# Tuning a minibinder against a Streptomyces DUF3870 protein

The target was a DUF3870 domain-containing protein from Streptomyces, possibly a single domain of the full protein. Its binding site was a mostly helical surface, rich in alanine and threonine and bordered by charged side chains. All structures and effects described here are model predictions that have not been checked by experiment.

Target sequence: MARIHITSTEDAVAVIAAYSTRAIAQGDHPGHDLTTVGTHLTSDLVFNAIRDAYERHIAKGATPKDAIIRVGQALIAAYCTRANIPATR

Starting binder, 90 residues: LSSDFEKLLKYVEKNYSGKVKKAIKKIVEKYEDSDDKIKKAVVISTLFYLKLLEKGLKFSKNTIEIYAEFFGVSPEKIEEIFKDLKKELQ

The starting binder lay across the site mainly through helix 3, helix 4 and the loop between them. Helix 3 met target residues including A18, L34, G38, T42 and F47. The loop reached target E10 and D11, and helix 4 ran past target D11, V15 and R22. Every mutation below was made in the binder, on the running best at that point.

## Variant 1: L52F

With L52F, in helix 3, predicted affinity rose. Leucine had touched only target F47, whereas phenylalanine kept that contact and also reached target E10 and A14. The larger ring probably filled space beside the small alanine while staying against an aromatic neighbour. This variant became the running best.

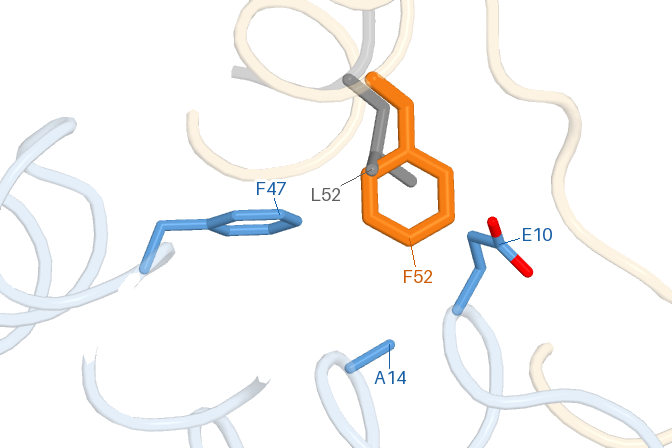
L52F beside target E10, A14 and F47, with the old side chain in gray, the new one in orange and target residues in blue. These views use one predicted model apiece and draw its polar contacts as dashes; the text follows the consensus of the predictions, so the two can differ.

## Variant 2: F48D

F48D, also in helix 3, lowered predicted affinity. The phenylalanine had covered target A14, A17 and T42; with aspartate, the model could not place the binder reliably. Burying a carboxylate against this largely nonpolar patch would mean shedding water with little in return, a likely reason for the loss. The mutation was dropped.

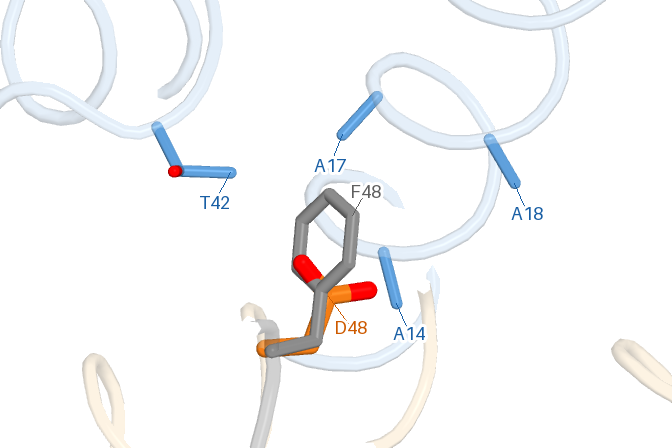
F48D with target A14, A17, A18 and T42.

## Variant 3: V43A and L57E

Combining V43A in helix 3 with L57E in the loop had a strongly negative predicted effect. Binder V43 had rested against target T35, and L57 against target E10. No dependable complex emerged for the variant. Alanine offers less packing surface and glutamate could repel target E10, but the two effects could not be separated. Neither mutation was kept.

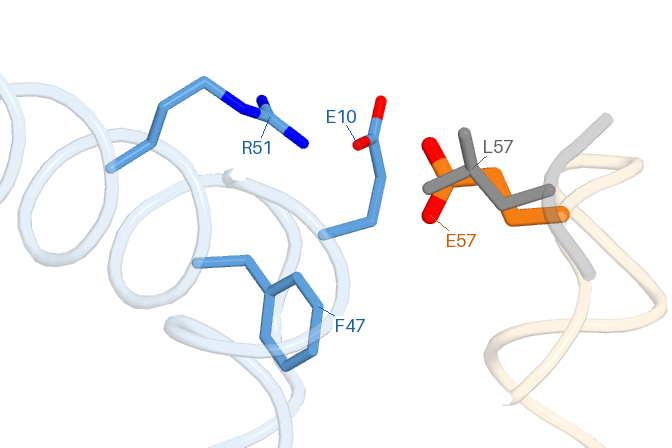
L57E with target E10, F47 and R51.

## Variant 4: L47V and T63A

The variant carrying L47V in helix 3 and T63A in helix 4 was predicted to bind much more tightly. Valine retained leucine's contacts with target G38 and T39 and added T35. Alanine replaced threonine's hydrogen bond to target D11 with simple packing. Elsewhere, binder K55 gained a hydrogen bond to the target T42 backbone, while binder D4 lost its bonds to target T35.

A shorter side chain opposite the glycine may have let the helices settle together, though either mutation could have driven the gain. Both entered the running best.

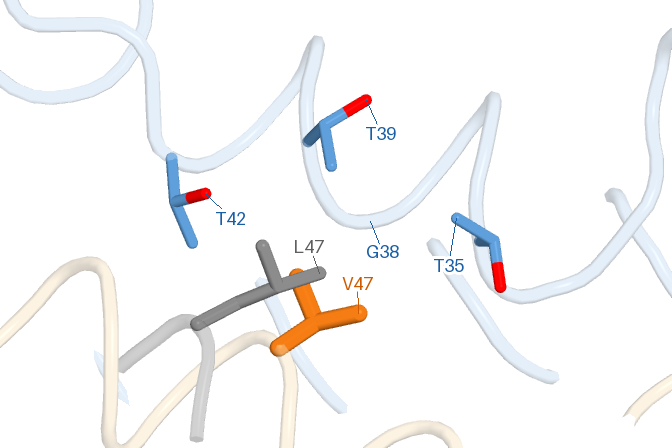
L47V with target T35, G38, T39 and T42.

## Variant 5: F48L and I66S

Predicted affinity rose with F48L in helix 3 and I66S in helix 4. Phenylalanine had lain against target A17, A18 and T42, which leucine only grazed, along with A14. Serine kept target I6 but gave up I4 and V15. Meanwhile, binder I44 gained target A18 and binder F70 gained target I4.

Both mutated positions made less contact, so any benefit was perhaps indirect, with reduced bulk letting neighbours fit better. Unlike aspartate, leucine kept position 48 nonpolar. Both mutations were carried forward.

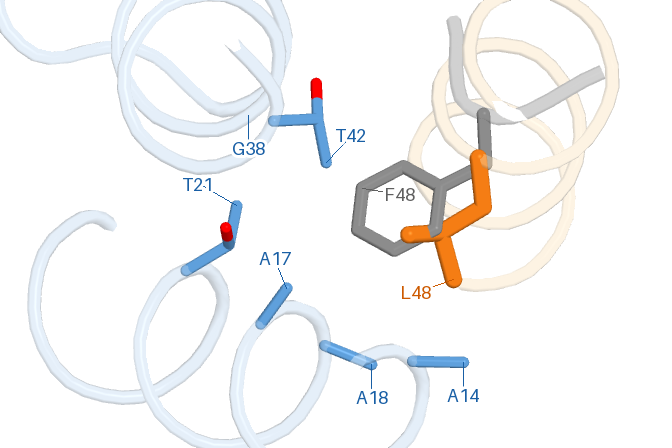
F48L with target A14, A17, A18, T21, G38 and T42.

## Variant 6: Y11L and V43F

Y11L in helix 1, together with V43F in helix 3, made predicted affinity fall sharply. Tyrosine had covered target T35 and T39, while leucine met G38, T39 and T42. Phenylalanine touched target L34, as valine had, but binder I44 lost target A18 and R22, and binder K7 lost target D33. New contacts formed with target A25 and L41, suggesting that the binder had shifted into a poorer fit. The pair was discarded.

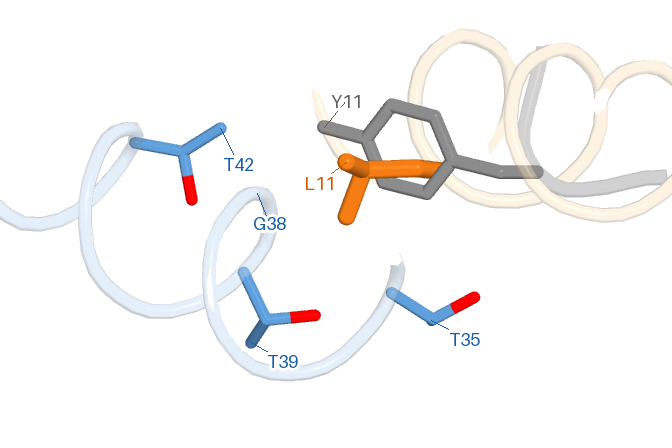
Y11L with target T35, G38, T39 and T42.

## Variant 7: K51V and F71Y

With K51V in helix 3 and F71Y in helix 4, the design was predicted to bind far more weakly. Valine preserved the lysine's contact with target T42 and added L41. Tyrosine still lay against target R22 but lacked the backbone hydrogen bond that phenylalanine had made to it. Binder I44 also lost target L34, and S66 lost target I6. These losses may have contributed, as may removing a positive charge near target D44. The running best stood.

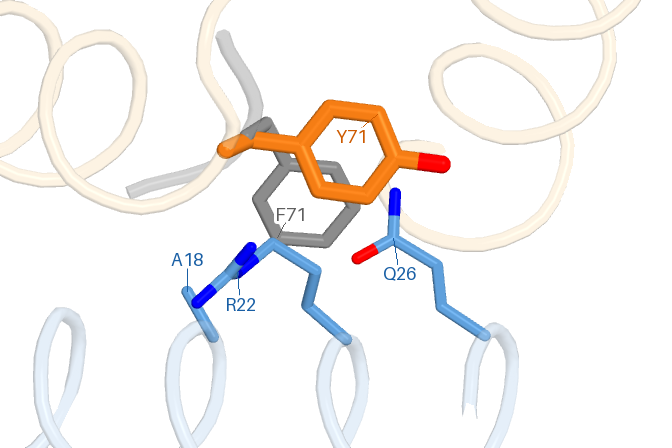
F71Y with target A18, R22 and Q26.

## Variant 8: F52A and S60G

The predicted effect of F52A in helix 3 plus S60G in the loop was large and negative. Alanine made no lasting contact where phenylalanine had met target A14 and F47. Glycine bonded to target D11 through its backbone, replacing serine's side-chain hydrogen bond. Binder K55 also lost its hold on target T42 and F47. Removing the ring probably left a gap, consistent with variant 1, although glycine may also have loosened the loop. Neither was retained.

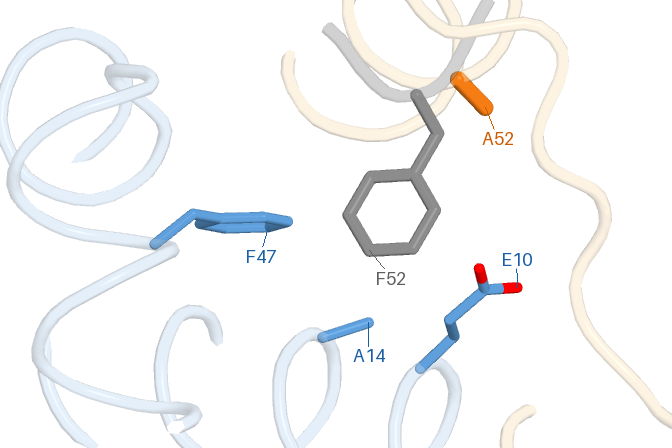
F52A with target E10, A14 and F47.

## Variant 9: V47Y and S60A

Predicted affinity dropped steeply with V47Y in helix 3 and S60A in the loop. Tyrosine added target T42 to valine's contacts with G38 and T39. Alanine, having no hydroxyl, lost the hydrogen bond to target D11 and merely brushed it. A new salt bridge from binder K7 to target D33 did not compensate. Crowding opposite the glycine and the missing hydrogen bond were both plausible causes. The pair was set aside.

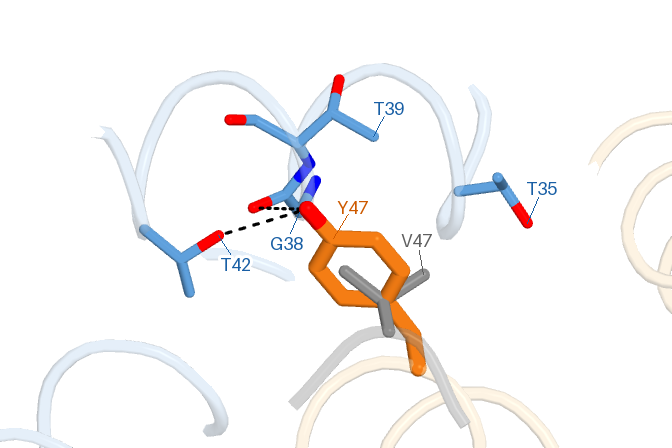
V47Y with target T35, G38, T39 and T42.

## Variant 10: A63I and Y67I

A63I and Y67I, both in helix 4, gave a design predicted to bind more tightly. Alanine at 63 had touched only target D11, whereas isoleucine extended to A14 and V15. At 67, isoleucine kept just a faint version of tyrosine's contact with target A18, and binder F70 now reached that alanine. Binder F52 gained target E10 and S60 added a backbone hydrogen bond to target D11, though I44 lost target R22 and L34.

Moving bulk from 67 to 63 may have covered this nonpolar stretch better. The pair became part of the running best.

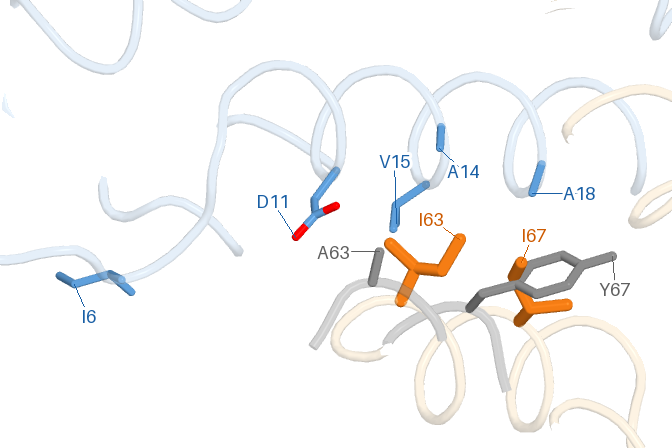
A63I and Y67I with target I6, D11, A14, V15 and A18.

## Variant 11: V43E and F71K

V43E in helix 3 and F71K in helix 4 together cut predicted affinity severely. Both original side chains had touched target L34, and F71 had also lain along target R22. The variant's binding mode was left uncertain. Two charges beside a leucine, one of them a lysine near an arginine, were probably poor substitutes for nonpolar packing. Both were dropped.

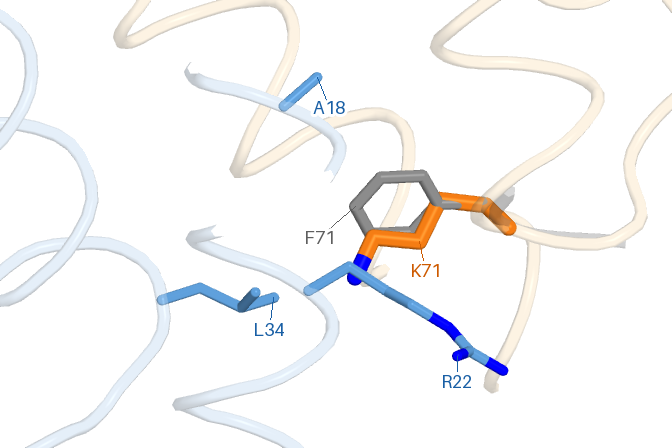
F71K, overlaid on the earlier design's pose, with target A18, R22 and L34.

## Variant 12: L57F

On its own, the loop mutation L57F had a negative predicted effect. Leucine had bridged target E10 and F47, but phenylalanine touched only E10. Binder S60 lost its backbone hydrogen bond to target D11, and I63 lost target V15. The rigid ring apparently fitted this corner less well and disturbed its neighbours. Leucine stayed.

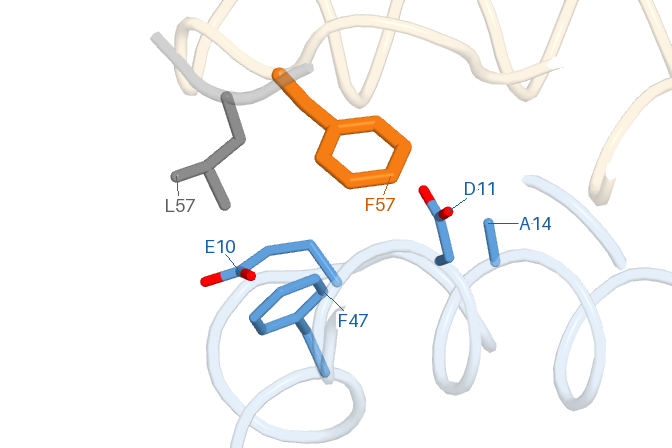
L57F with target E10, D11, A14 and F47.

## Variant 13: I44Q and V47H

Two helix 3 mutations, I44Q and V47H, left the design predicted to bind much more weakly. Isoleucine had sat against target A18 and T21, and valine against target G38 and T39. The model found no convincing arrangement for the mutated binder. Polar groups in these closely packed positions may have lacked hydrogen-bond partners, and histidine also added bulk opposite the glycine. The running best was unchanged.

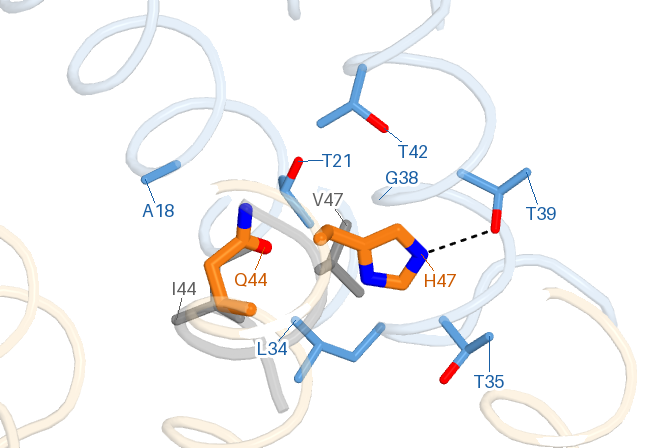
V47H and I44Q with target A18, T21, L34, T35, G38, T39 and T42.

## Variant 14: K40V

Predicted affinity fell a long way with K40V, in helix 3. Valine touched target L34 just as lysine had. Binder F70 lost target A18 and F71 lost target L34, while binder D4 and I44 picked up L34, and I44 also regained target R22. This reshuffling did not clearly explain so large a loss. Lysine was retained.

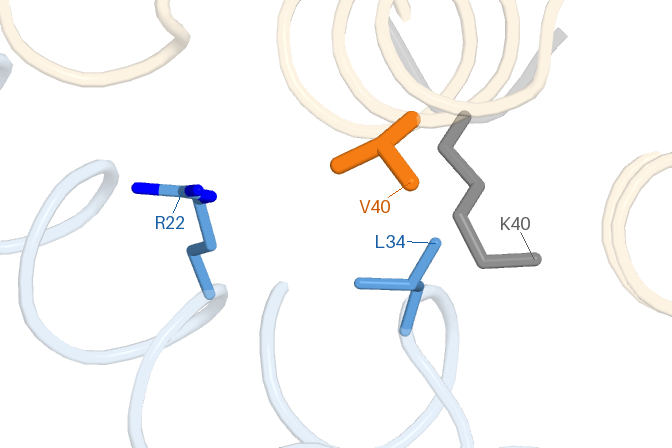
K40V with target R22 and L34.

## Variant 15: K40M and F59N

Pairing K40M in helix 3 with F59N in the loop produced a strongly negative predicted effect. Lysine had contacted target L34, and phenylalanine target D11 and A14. The variant could not be docked with confidence. Asparagine would remove nonpolar cover from A14, but variant 14 had shown that position 40 was sensitive too, so the cause remained open. Neither mutation was kept.

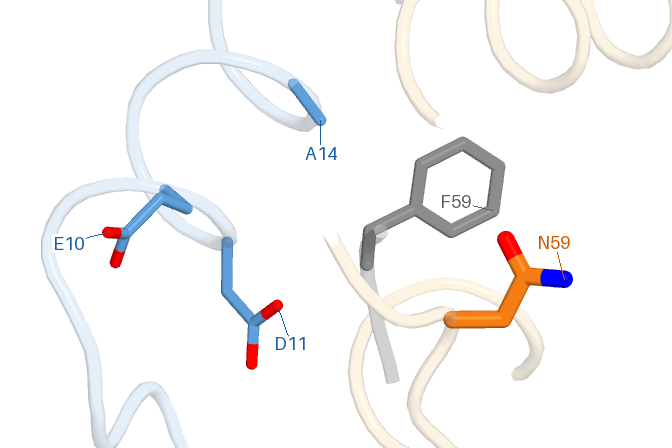
F59N with target E10, D11 and A14.

## Variant 16: V43I and F52M

The design with V43I and F52M, both in helix 3, was predicted to bind more weakly. Isoleucine added target T35 to valine's contact with L34. Methionine only skimmed target A14, where phenylalanine had engaged E10, A14 and F47. Nearby, binder L57 lost target F47 and I63 lost target V15. As in variants 1 and 8, the design lacking the ring fared worse, suggesting that its broad face mattered. The pair was discarded.

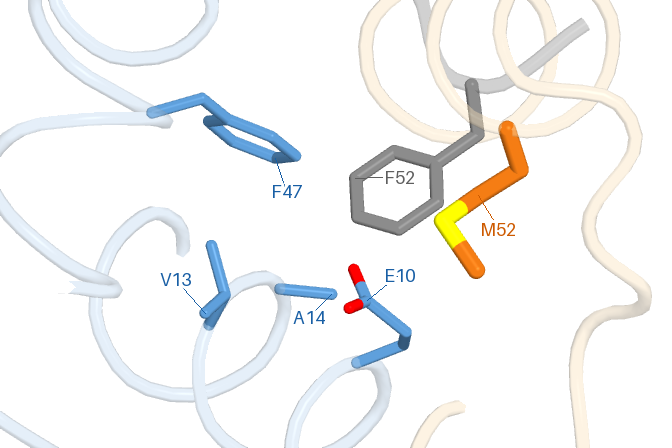
F52M with target E10, V13, A14 and F47.

## Variant 17: L57D and F70Y

With L57D in the loop and F70Y in helix 4, predicted affinity fell. Aspartate gave up leucine's packing against target E10 and F47 and put a negative charge close to E10. Tyrosine preserved phenylalanine's contacts with target V15, A18, Y19 and R22 and added M1. Binder K51 gained a salt bridge to target D44 and took over from K55 in bonding to the target T42 backbone. Repulsion and lost packing at 57 seemed the likelier cause, though neither mutation was tested alone. Neither was carried forward.

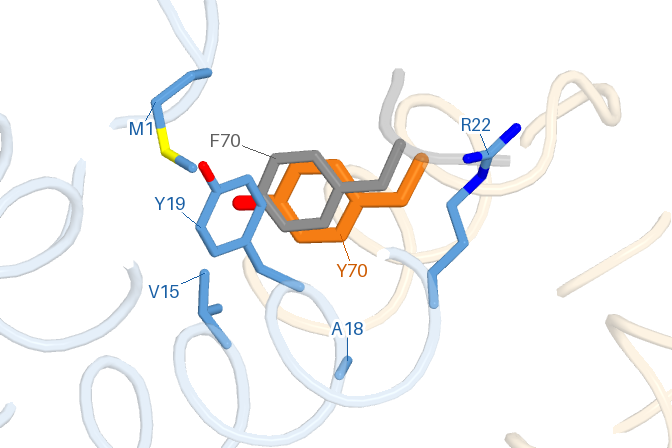
F70Y with target M1, V15, A18, Y19 and R22.

## The best design and what the target favors

Variant 10 was the best overall. It differed from the start by L47V, F48L, L52F, T63I, I66S and Y67I, had a confidently modelled interface, and was predicted to bind far more tightly.

Final binder: LSSDFEKLLKYVEKNYSGKVKKAIKKIVEKYEDSDDKIKKAVVISTVLYLKFLEKGLKFSKNIIESIAEFFGVSPEKIEEIFKDLKKELQ

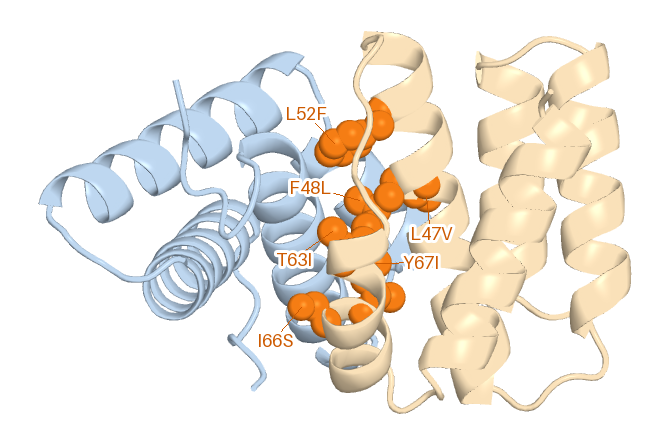
The whole final complex, with the target in pale blue, the binder in pale orange and side chains that differ from the start as orange spheres.

The predictions favored nonpolar side chains sized to the target's surface. Binder position 52 did best with phenylalanine, spanning target E10, A14 and F47, and position 57 with leucine beside it. Binder L48, F59 and I63 gathered around target A14. Compact V47 faced target G38 and T39, I44 covered target A18 and T21, and F70 lay across target V15, A18 and Y19. Smaller residues at 66 and 67 accompanied gains, though only in paired changes.

At the edges, the favored design kept binder K40, V43 and F71 around target L34, and Y11 over target T35 and T39. Its main polar anchors were binder S60, hydrogen-bonded to target D11, and K55, which bonded to the target T42 backbone and formed a salt bridge with target D44.

Single mutations argued against aspartate at binder position 48, phenylalanine at 57 and valine at 40. Less directly, paired mutations disfavored acids facing target E10, large rings opposite target G38, charges beside target L34, and the loss of either the ring at 52 or the hydroxyl at 60.